The target is a DUF2218 domain-containing protein.

Target sequence: MQSHAHLNTDKAARYMTQLAKHWSHKFEVTFDDVSTLIPLPLGTCSMMAEPDGLDVTIEAVDLEGLARLEDVVAEHLLRFAFREPVKRLAWTRAWEAGRIDPPALRINGAAASAR

Starting minibinder sequence: PEDVEELYRRIIRLLREGNIRAAQRAYERFVRLVRRRRLRDLEAAIRYLRRLFERALQRELDDDDRQ

Structure prediction before any mutation:
């Protein structure tokens, strides 16, 4: 199960790096200047910094774990982003039920090359 | 296929060792196997393990956010 949120900001890499560094002492965080992977109890949080904002993705095995991590991540991220007008994140949840293979081939709205 | 009982014991061992990342991966596999095989007797084990992971998460957050 996945959940996605986007924080509109021109400081995406700053907030991402602050959170990644904050949690590096507790969790096996990896990050660079544009992305981070934060393994957590109950699931995994990953982020991608774009010029117009920060893309946040959470993975968990069930809705209870997913919801818990959404709350934890939003609380901590928005604490660093207190100067932004946005005070909450909107999460779009997605299920990958019925998929057999990883999504290495996607034909969503555009002609995709076979791999 | 992997033995769900052995996988359960591995999760517990990894949590005791503090290897949360490996424990989480094993837990994800365990949940998939229990649900795919419809092993309803093991749904209580899923709930128990989730509580252990919730405690681990909360412990780390409490250390971080203690006032």
């Amino acid at each position: 199960m996945q959940s996605h949120a986007h924080l509109n900001t021109d400081k995406a890499a700053r907030y991402m790096t602050q959170l990644a560094k904050h949690w590096s002492h507790k969790f096996e965080v990896t990050f660079d200047d544009v992305s981070t992977l934060i393994p957590l109890p109950l699931g995994t949080c990953s982020m991608m910094a774009e010029p117009d904002g920060l893309d946040v993705t959470i993975e968990a095995v069930d809705l209870e774990g997913l919801a818990r991590l959404e709350d934890v991540v939003a609380e901590h991220l928005l604490r660093f982003a207190f100067r932004e007008p946005v005070k909450r994140l909107a999460w779009t949840r997605a299920w990958e039920a019925g998929r057999i293979d990883p999504p290495a081939l996607r034909i969503n709205g555009a002609a995709a090359s076979a791999r | 296929p992997e033995d769900v009982e052995e996988l359960y014991r591995r999760i517990i061992r990894l949590l005791r060792e503090g290897n949360i990342r490996a424990a989480q991966r094993a837990y994800e596999r365990f949940v998939r196997l229990v649900r795919r095989r419809r092993l309803r007797d093991l749904e209580a084990a899923i709930r128990y393990l989730r509580r252990l992971f919730e405690r681990a998460l909360q412990r780390e957050l409490d250390d971080d956010d203690r006032q």

All structures and binding effects described here are computed predictions, not measurements.

Does Ile20→Met + Glu28→His + Leu61→Glu + Asp63→Gly push the binder's predicted affinity up or down?

Prediction: Down. In the parent, meaning the best design so far, Ile20, Glu28 and Leu61 rest against target Pro41, Val61 and Val72, respectively, while Asp63 grazes target Lys26. The new design cannot be placed reliably on the target. A charge at a hydrophobic contact or a flexible glycine in a helix could hurt, but neither is tested alone.

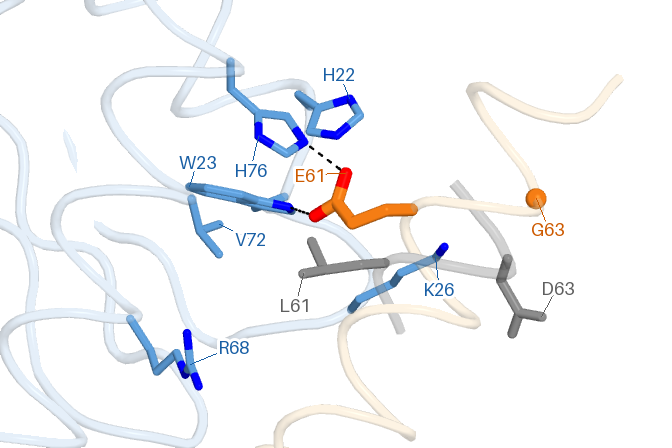
Leu61→Glu and Asp63→Gly near target Trp23, Lys26 and Val72, with old side chains gray, new ones orange and target residues blue. Throughout, dashed lines are the polar contacts of just the one model drawn; a bond that most other predictions lack is treated as absent in the text.

Would Arg50→Asn strengthen the binder's modelled grip on the target?

Prediction: No, it weakens the grip. Arg50, in the binder's third helix, forms salt bridges with target Asp62 and Glu64. Neutral asparagine cannot form these and is a poor helix former, but with no dependable model of the new complex, the cause stays open.

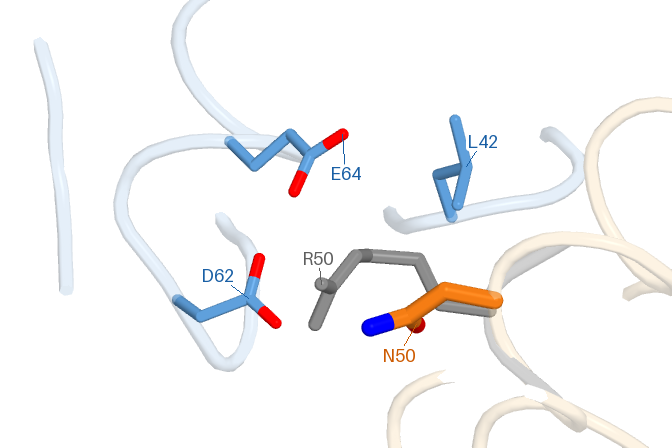
Arg50→Asn, laid onto the parent's pose, beside target Leu42, Asp62 and Glu64.

Can Glu28→Val + Glu54→Leu + Leu57→Tyr + Glu60→Trp be expected to benefit binding?

Prediction: No, it is detrimental. In the parent, Glu28 touches target Val61, Glu54 skims Leu42, Leu57 meets Pro41, and Glu60 lies against Lys26 and Phe27, pairing with the lysine's charge. The new aromatic rings may crowd this surface, though how the design would sit is uncertain.

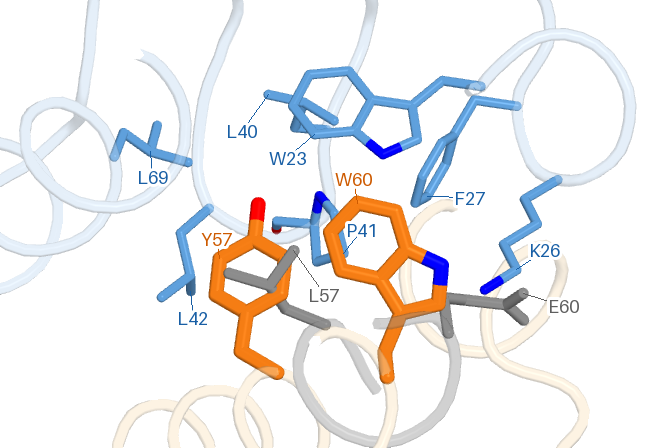
Leu57→Tyr and Glu60→Trp near target Lys26, Phe27 and Pro41.

Is Glu54→Ser worth making in the binder?

Prediction: Probably not; binding is expected to fall. Glu54, in the third helix, only brushes target Leu42, and the serine design has no trustworthy bound structure. The contacts do not explain this loss.

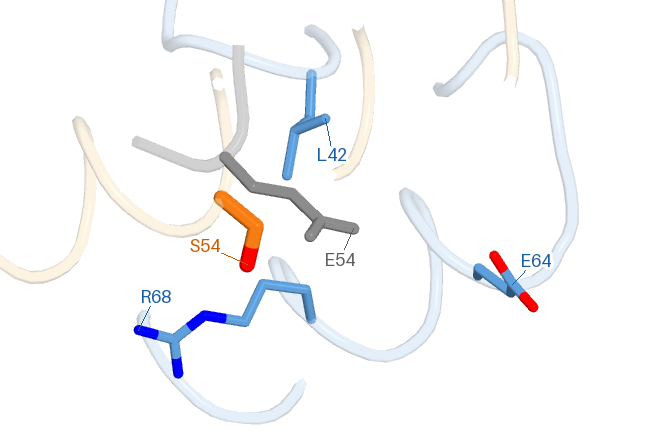
Glu54→Ser with target Leu42, Glu64 and Arg68.

Which way does Glu28→Asp + Phe53→Val + Glu54→Asp + Asp63→His move the computed affinity?

Prediction: Down. The parent's Phe53 covers target Pro41 and Leu42, and its Glu28 meets Val61; the other two positions hardly reach the target. The new contacts cannot be assigned with confidence. Aspartate and valine suit helices less well than the residues they replace, which might contribute.

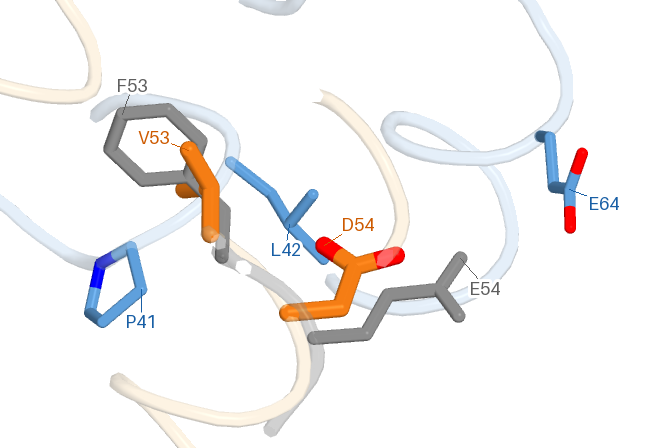
Phe53→Val and Glu54→Asp, laid onto the parent's pose, near target Pro41, Leu42 and Glu64.

Would Arg21→Met + Gln24→Asn + Glu54→Ser + Glu60→Ile tighten the binder's predicted hold?

Prediction: Yes, it strengthens binding, and this design becomes the parent. In the second helix, Arg21 touches target Pro39 and forms a salt bridge with target Glu28; Met21 instead lies along Pro39, Leu40 and Pro41, a nonpolar stretch that plausibly suits it. Asn24 keeps glutamine's hydrogen bond to the target's Leu42 backbone but leans on Pro41 instead of Leu42.

In the third helix, Ser54 gains a hydrogen bond to target Arg68, and Ile60 keeps the contacts with target Lys26 and Phe27 without the salt bridge. The binder shifts, and its Phe53 leaves target Pro41. No single substitution can take the credit, and since Glu54→Ser alone is unfavorable, its companions may change or outweigh its effect.

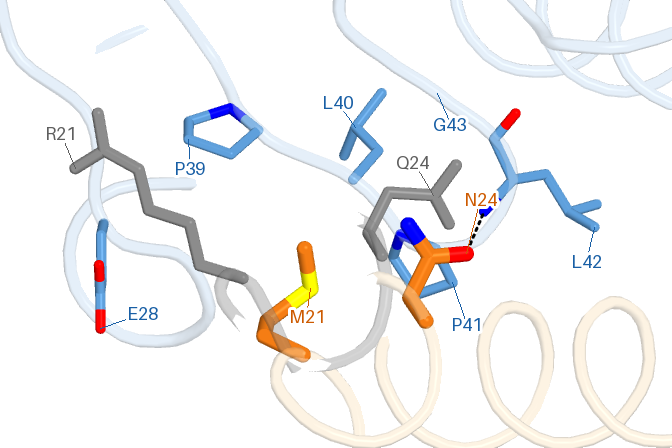
Gln24→Asn and Arg21→Met beside target Glu28, Pro39, Leu40, Pro41 and Leu42.

Can Pro1→Ser be regarded as helpful for modelled binding?

Prediction: No, it is inconsequential, and the parent stays. Neither residue holds a contact with the target from this loop at the binder's tip. A salt bridge appears elsewhere, between binder Asp64 and target Lys26, without evident benefit.

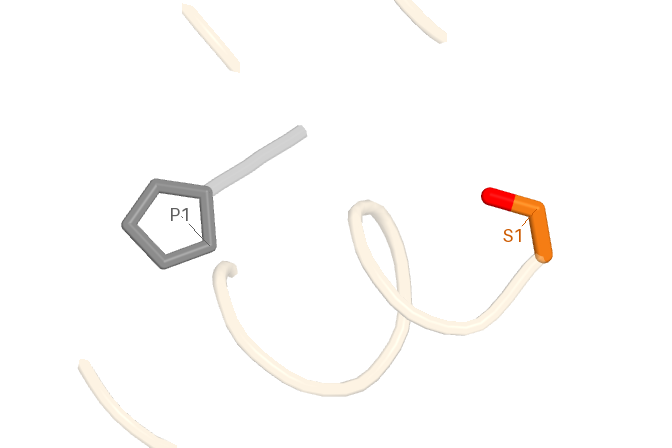
Pro1→Ser, with the parent laid onto the new pose and no target residue close enough to draw.

What about Asp64→Glu: is it worth it?

Prediction: Not for binding; little change is expected, so Asp64 stays. Near the end of the third helix, aspartate rests on target Lys26. The longer glutamate lies against target His22 and hydrogen-bonds to His22, Trp23 and His76. Binder Leu61 meanwhile loses contact with His76, so gains and losses may cancel.

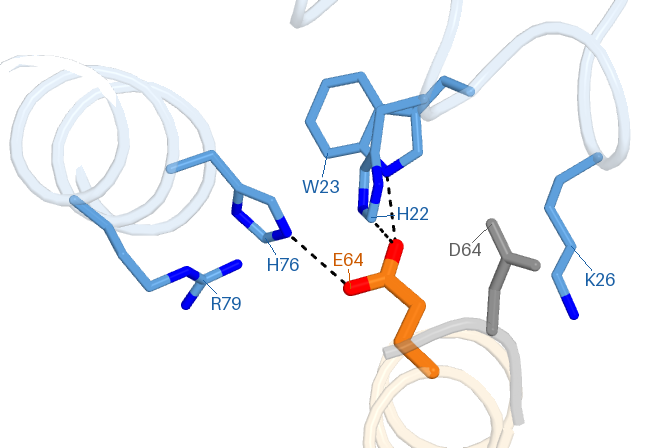
Asp64→Glu among target His22, Trp23, Lys26 and His76.

Does Ile60→Ala raise or lower the predicted affinity?

Prediction: It lowers it. Alanine still touches target Lys26 and Phe27, and its backbone hydrogen-bonds to Lys26, but it offers less nonpolar surface. Although new contacts form elsewhere, binder Met21 loses target Leu40 and Pro41, and Asn24 also loses Pro41. Isoleucine's bulk may help seat the wider interface.

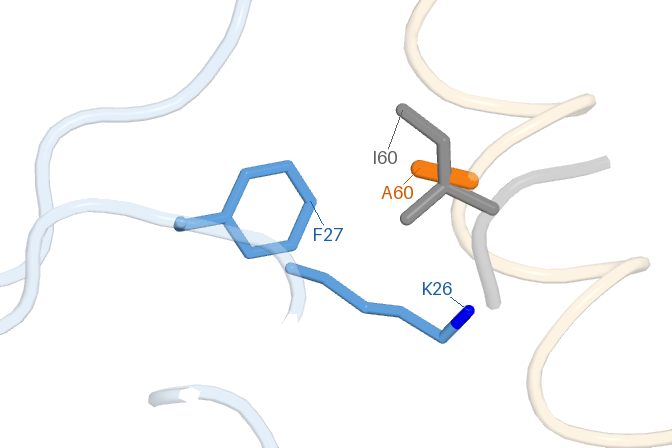
Ile60→Ala beside target Lys26 and Phe27.

Would Phe53→Leu give the binder a firmer computed grip?

Prediction: Yes, binding strengthens, and Leu53 is carried forward. Both side chains reach from the third helix to target Leu42, and binder Tyr27 now gains a hydrogen bond to target Asp62. The smaller leucine may preserve the hydrophobic contact while letting its neighbors settle more comfortably.

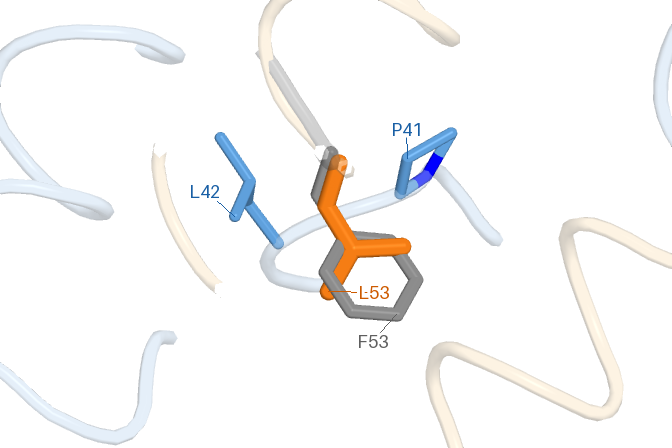
Phe53→Leu next to target Pro41 and Leu42.

Can Tyr27→Val + Arg50→Tyr + Gln58→Tyr + Leu61→Tyr be expected to help engage the target?

Prediction: No, it is highly detrimental. In the parent, Tyr27 contacts target Val61 and Asp62, Arg50 pairs with Asp62 and Glu64, Gln58 hydrogen-bonds to Arg68, and Leu61 nestles among Trp23, Val72 and His76. No convincing complex emerges, perhaps because so much of the interface changes at once.

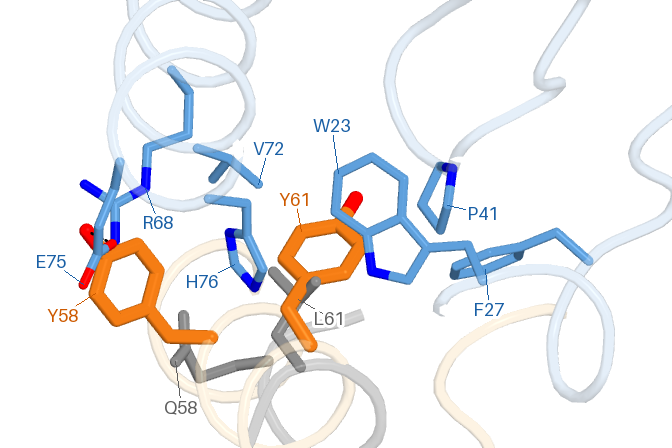
Leu61→Tyr and Gln58→Tyr near target Trp23, Arg68, Val72 and His76.

Is Leu61→Asn a worthwhile substitution?

Prediction: Probably not; binding is expected to fall sharply. Asparagine hydrogen-bonds to target Trp23 and still touches His76, but gives up leucine's packing against Trp23 and Val72. A polar bond seems a poor trade for filling this largely hydrophobic patch.

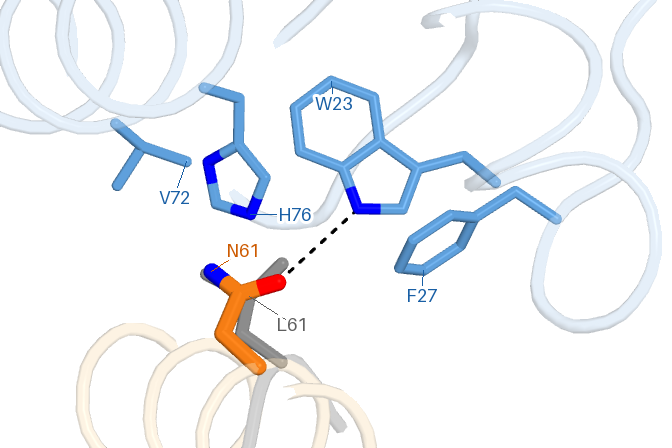
Leu61→Asn among target Trp23, Phe27, Val72 and His76.

Does Glu28→Ser push the binder's modelled affinity up or down?

Prediction: Down, by a lot. Glu28, in the binder's second helix, lies against target Val61, which serine scarcely reaches. Glutamate's longer carbon chain may supply useful packing and support the helix, though that contact alone hardly explains so large a loss.

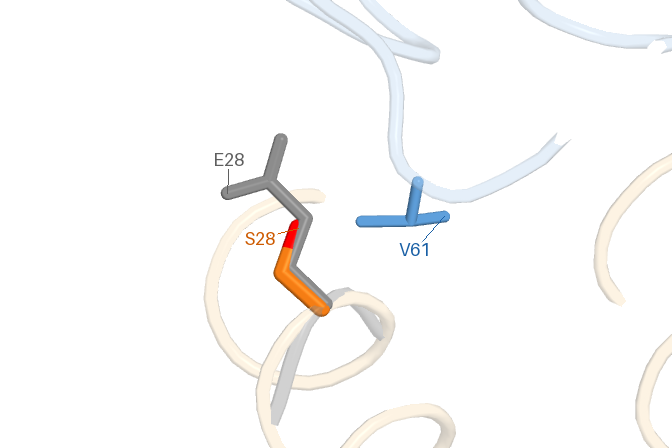
Glu28→Ser beside target Val61, with the parent laid onto the new pose.

Would Glu28→Trp + Val31→Phe + Arg50→Leu + Ser54→Val strengthen the predicted grip?

Prediction: No, it weakens the grip greatly. The parent's Glu28 and Val31 both meet target Val61, where large rings may not fit. Leucine and valine also cannot reproduce the polar bonds from Arg50 to target Asp62 and Glu64 or from Ser54 to target Arg68. The new binding geometry is unresolved, so these are only possibilities.

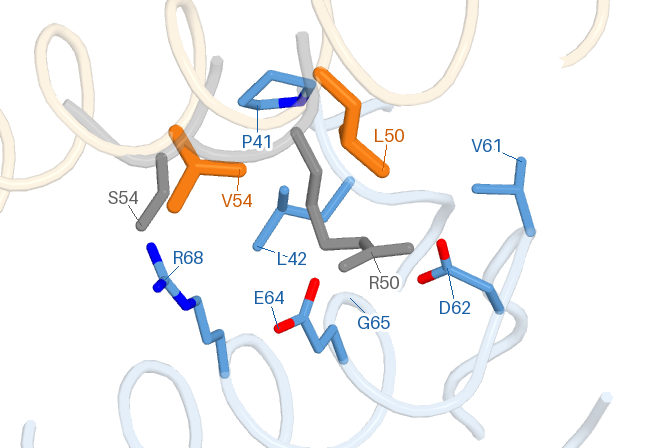
Arg50→Leu and Ser54→Val near target Leu42, Asp62, Glu64 and Arg68.

Can Asn24→Gln be counted as beneficial for computed binding?

Prediction: No, it is detrimental. In this parent, Asn24 touches target Pro41 and hydrogen-bonds to the backbones of Leu40 and Leu42. Glutamine adds packing against Leu42 but loses the Leu40 bond. This reversal isolates one of the earlier substitutions and suggests that the shorter amide fits the target's backbone better.

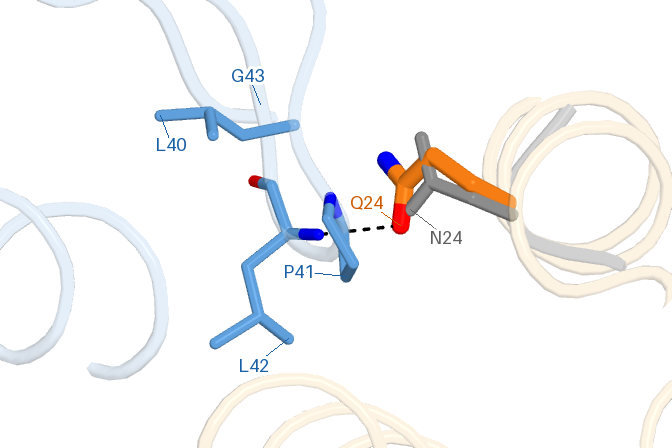
Asn24→Gln along target Leu40, Pro41, Leu42 and Gly43.

How about Gln58→His: is it worth making?

Prediction: Probably not; a large drop in binding is expected. Gln58, in the third helix, hydrogen-bonds to target Arg68, whereas histidine makes only glancing contact. The rigid ring may be unable to put an acceptor where the flexible glutamine does.

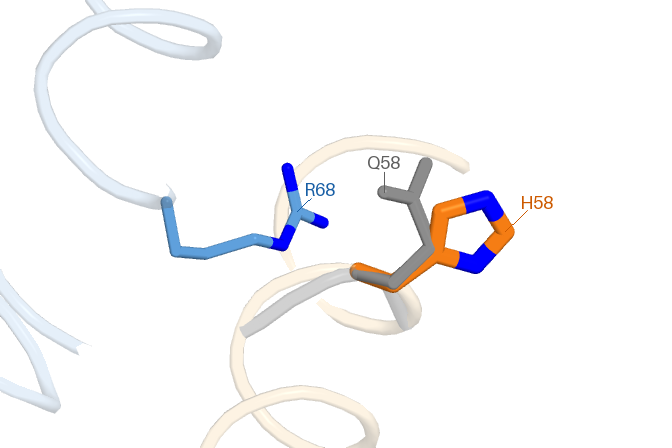
Gln58→His beside target Arg68.

In which direction does Arg50→Thr move the predicted affinity?

Prediction: Up, and Thr50 is kept. Threonine gives up the salt bridges to target Asp62 and Glu64 but still rests against Glu64. Binder Tyr27 trades its hydrogen bond to Asp62 for packing against target Leu42, and binder Arg32 reaches target Val61.

The salt bridges thus appear dispensable here, and the gain may come from repacking nearby. Asparagine's earlier loss arises in a different parent, so either the side chain or its surroundings could account for the contrast.

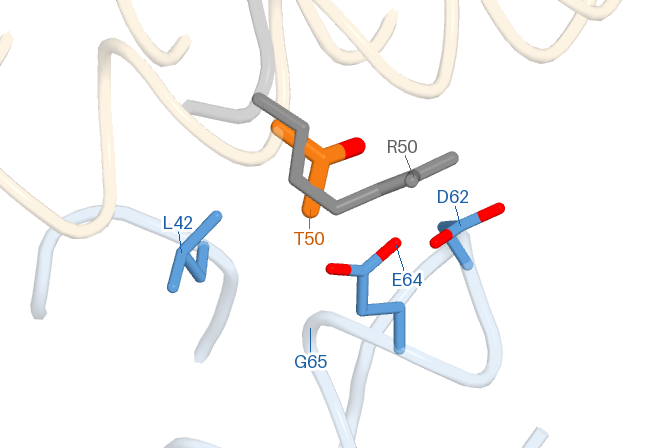
Arg50→Thr near target Leu42, Asp62, Glu64 and Gly65.

This last design is the best overall and is predicted to bind far better than the starting one. It carries Arg21→Met + Gln24→Asn + Arg50→Thr + Phe53→Leu + Glu54→Ser + Glu60→Ile, and its interface is modelled with confidence.

Final sequence: PEDVEELYRRIIRLLREGNIMAANRAYERFVRLVRRRRLRDLEAAIRYLTRLLSRALQRILDDDDRQ

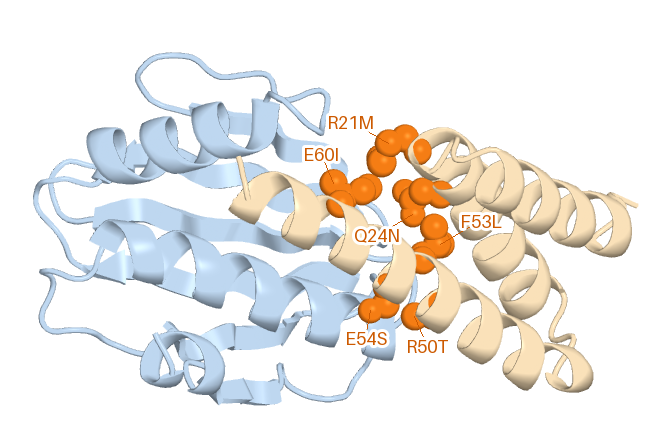
The whole final complex, with the target pale blue, the binder pale orange and side chains that differ from the start as orange spheres.

For this target, the predictions favor two helices presenting medium-sized nonpolar side chains. Binder Ile20, Met21, Leu53 and Leu57 cover the target's Pro39 to Leu42 stretch, Ile60 meets Lys26 and Phe27, and Leu61 fills the patch at Trp23, Val72 and His76. Binder Tyr27, Glu28, Val31 and Arg32 gather around target Val61. Single substitutions support leucine at 53 and 61, isoleucine at 60 and glutamate at 28.

Among polar contacts, they favor a short amide at binder position 24 for the target's backbone, and glutamine at 58 for target Arg68, which Ser54 also bonds. Threonine is preferred to arginine at 50 in the final setting, where binder Arg35, Arg51 and Asp65 pair with target Asp62, Glu64 and Arg79, respectively.

The changes to avoid, on these predictions, are shrinking binder position 28 or 60, making 61 polar, lengthening 24 and putting histidine at 58. Designs that add several aromatic rings at once also fare poorly, and extra hydrogen bonds or salt bridges do not by themselves promise better computed binding.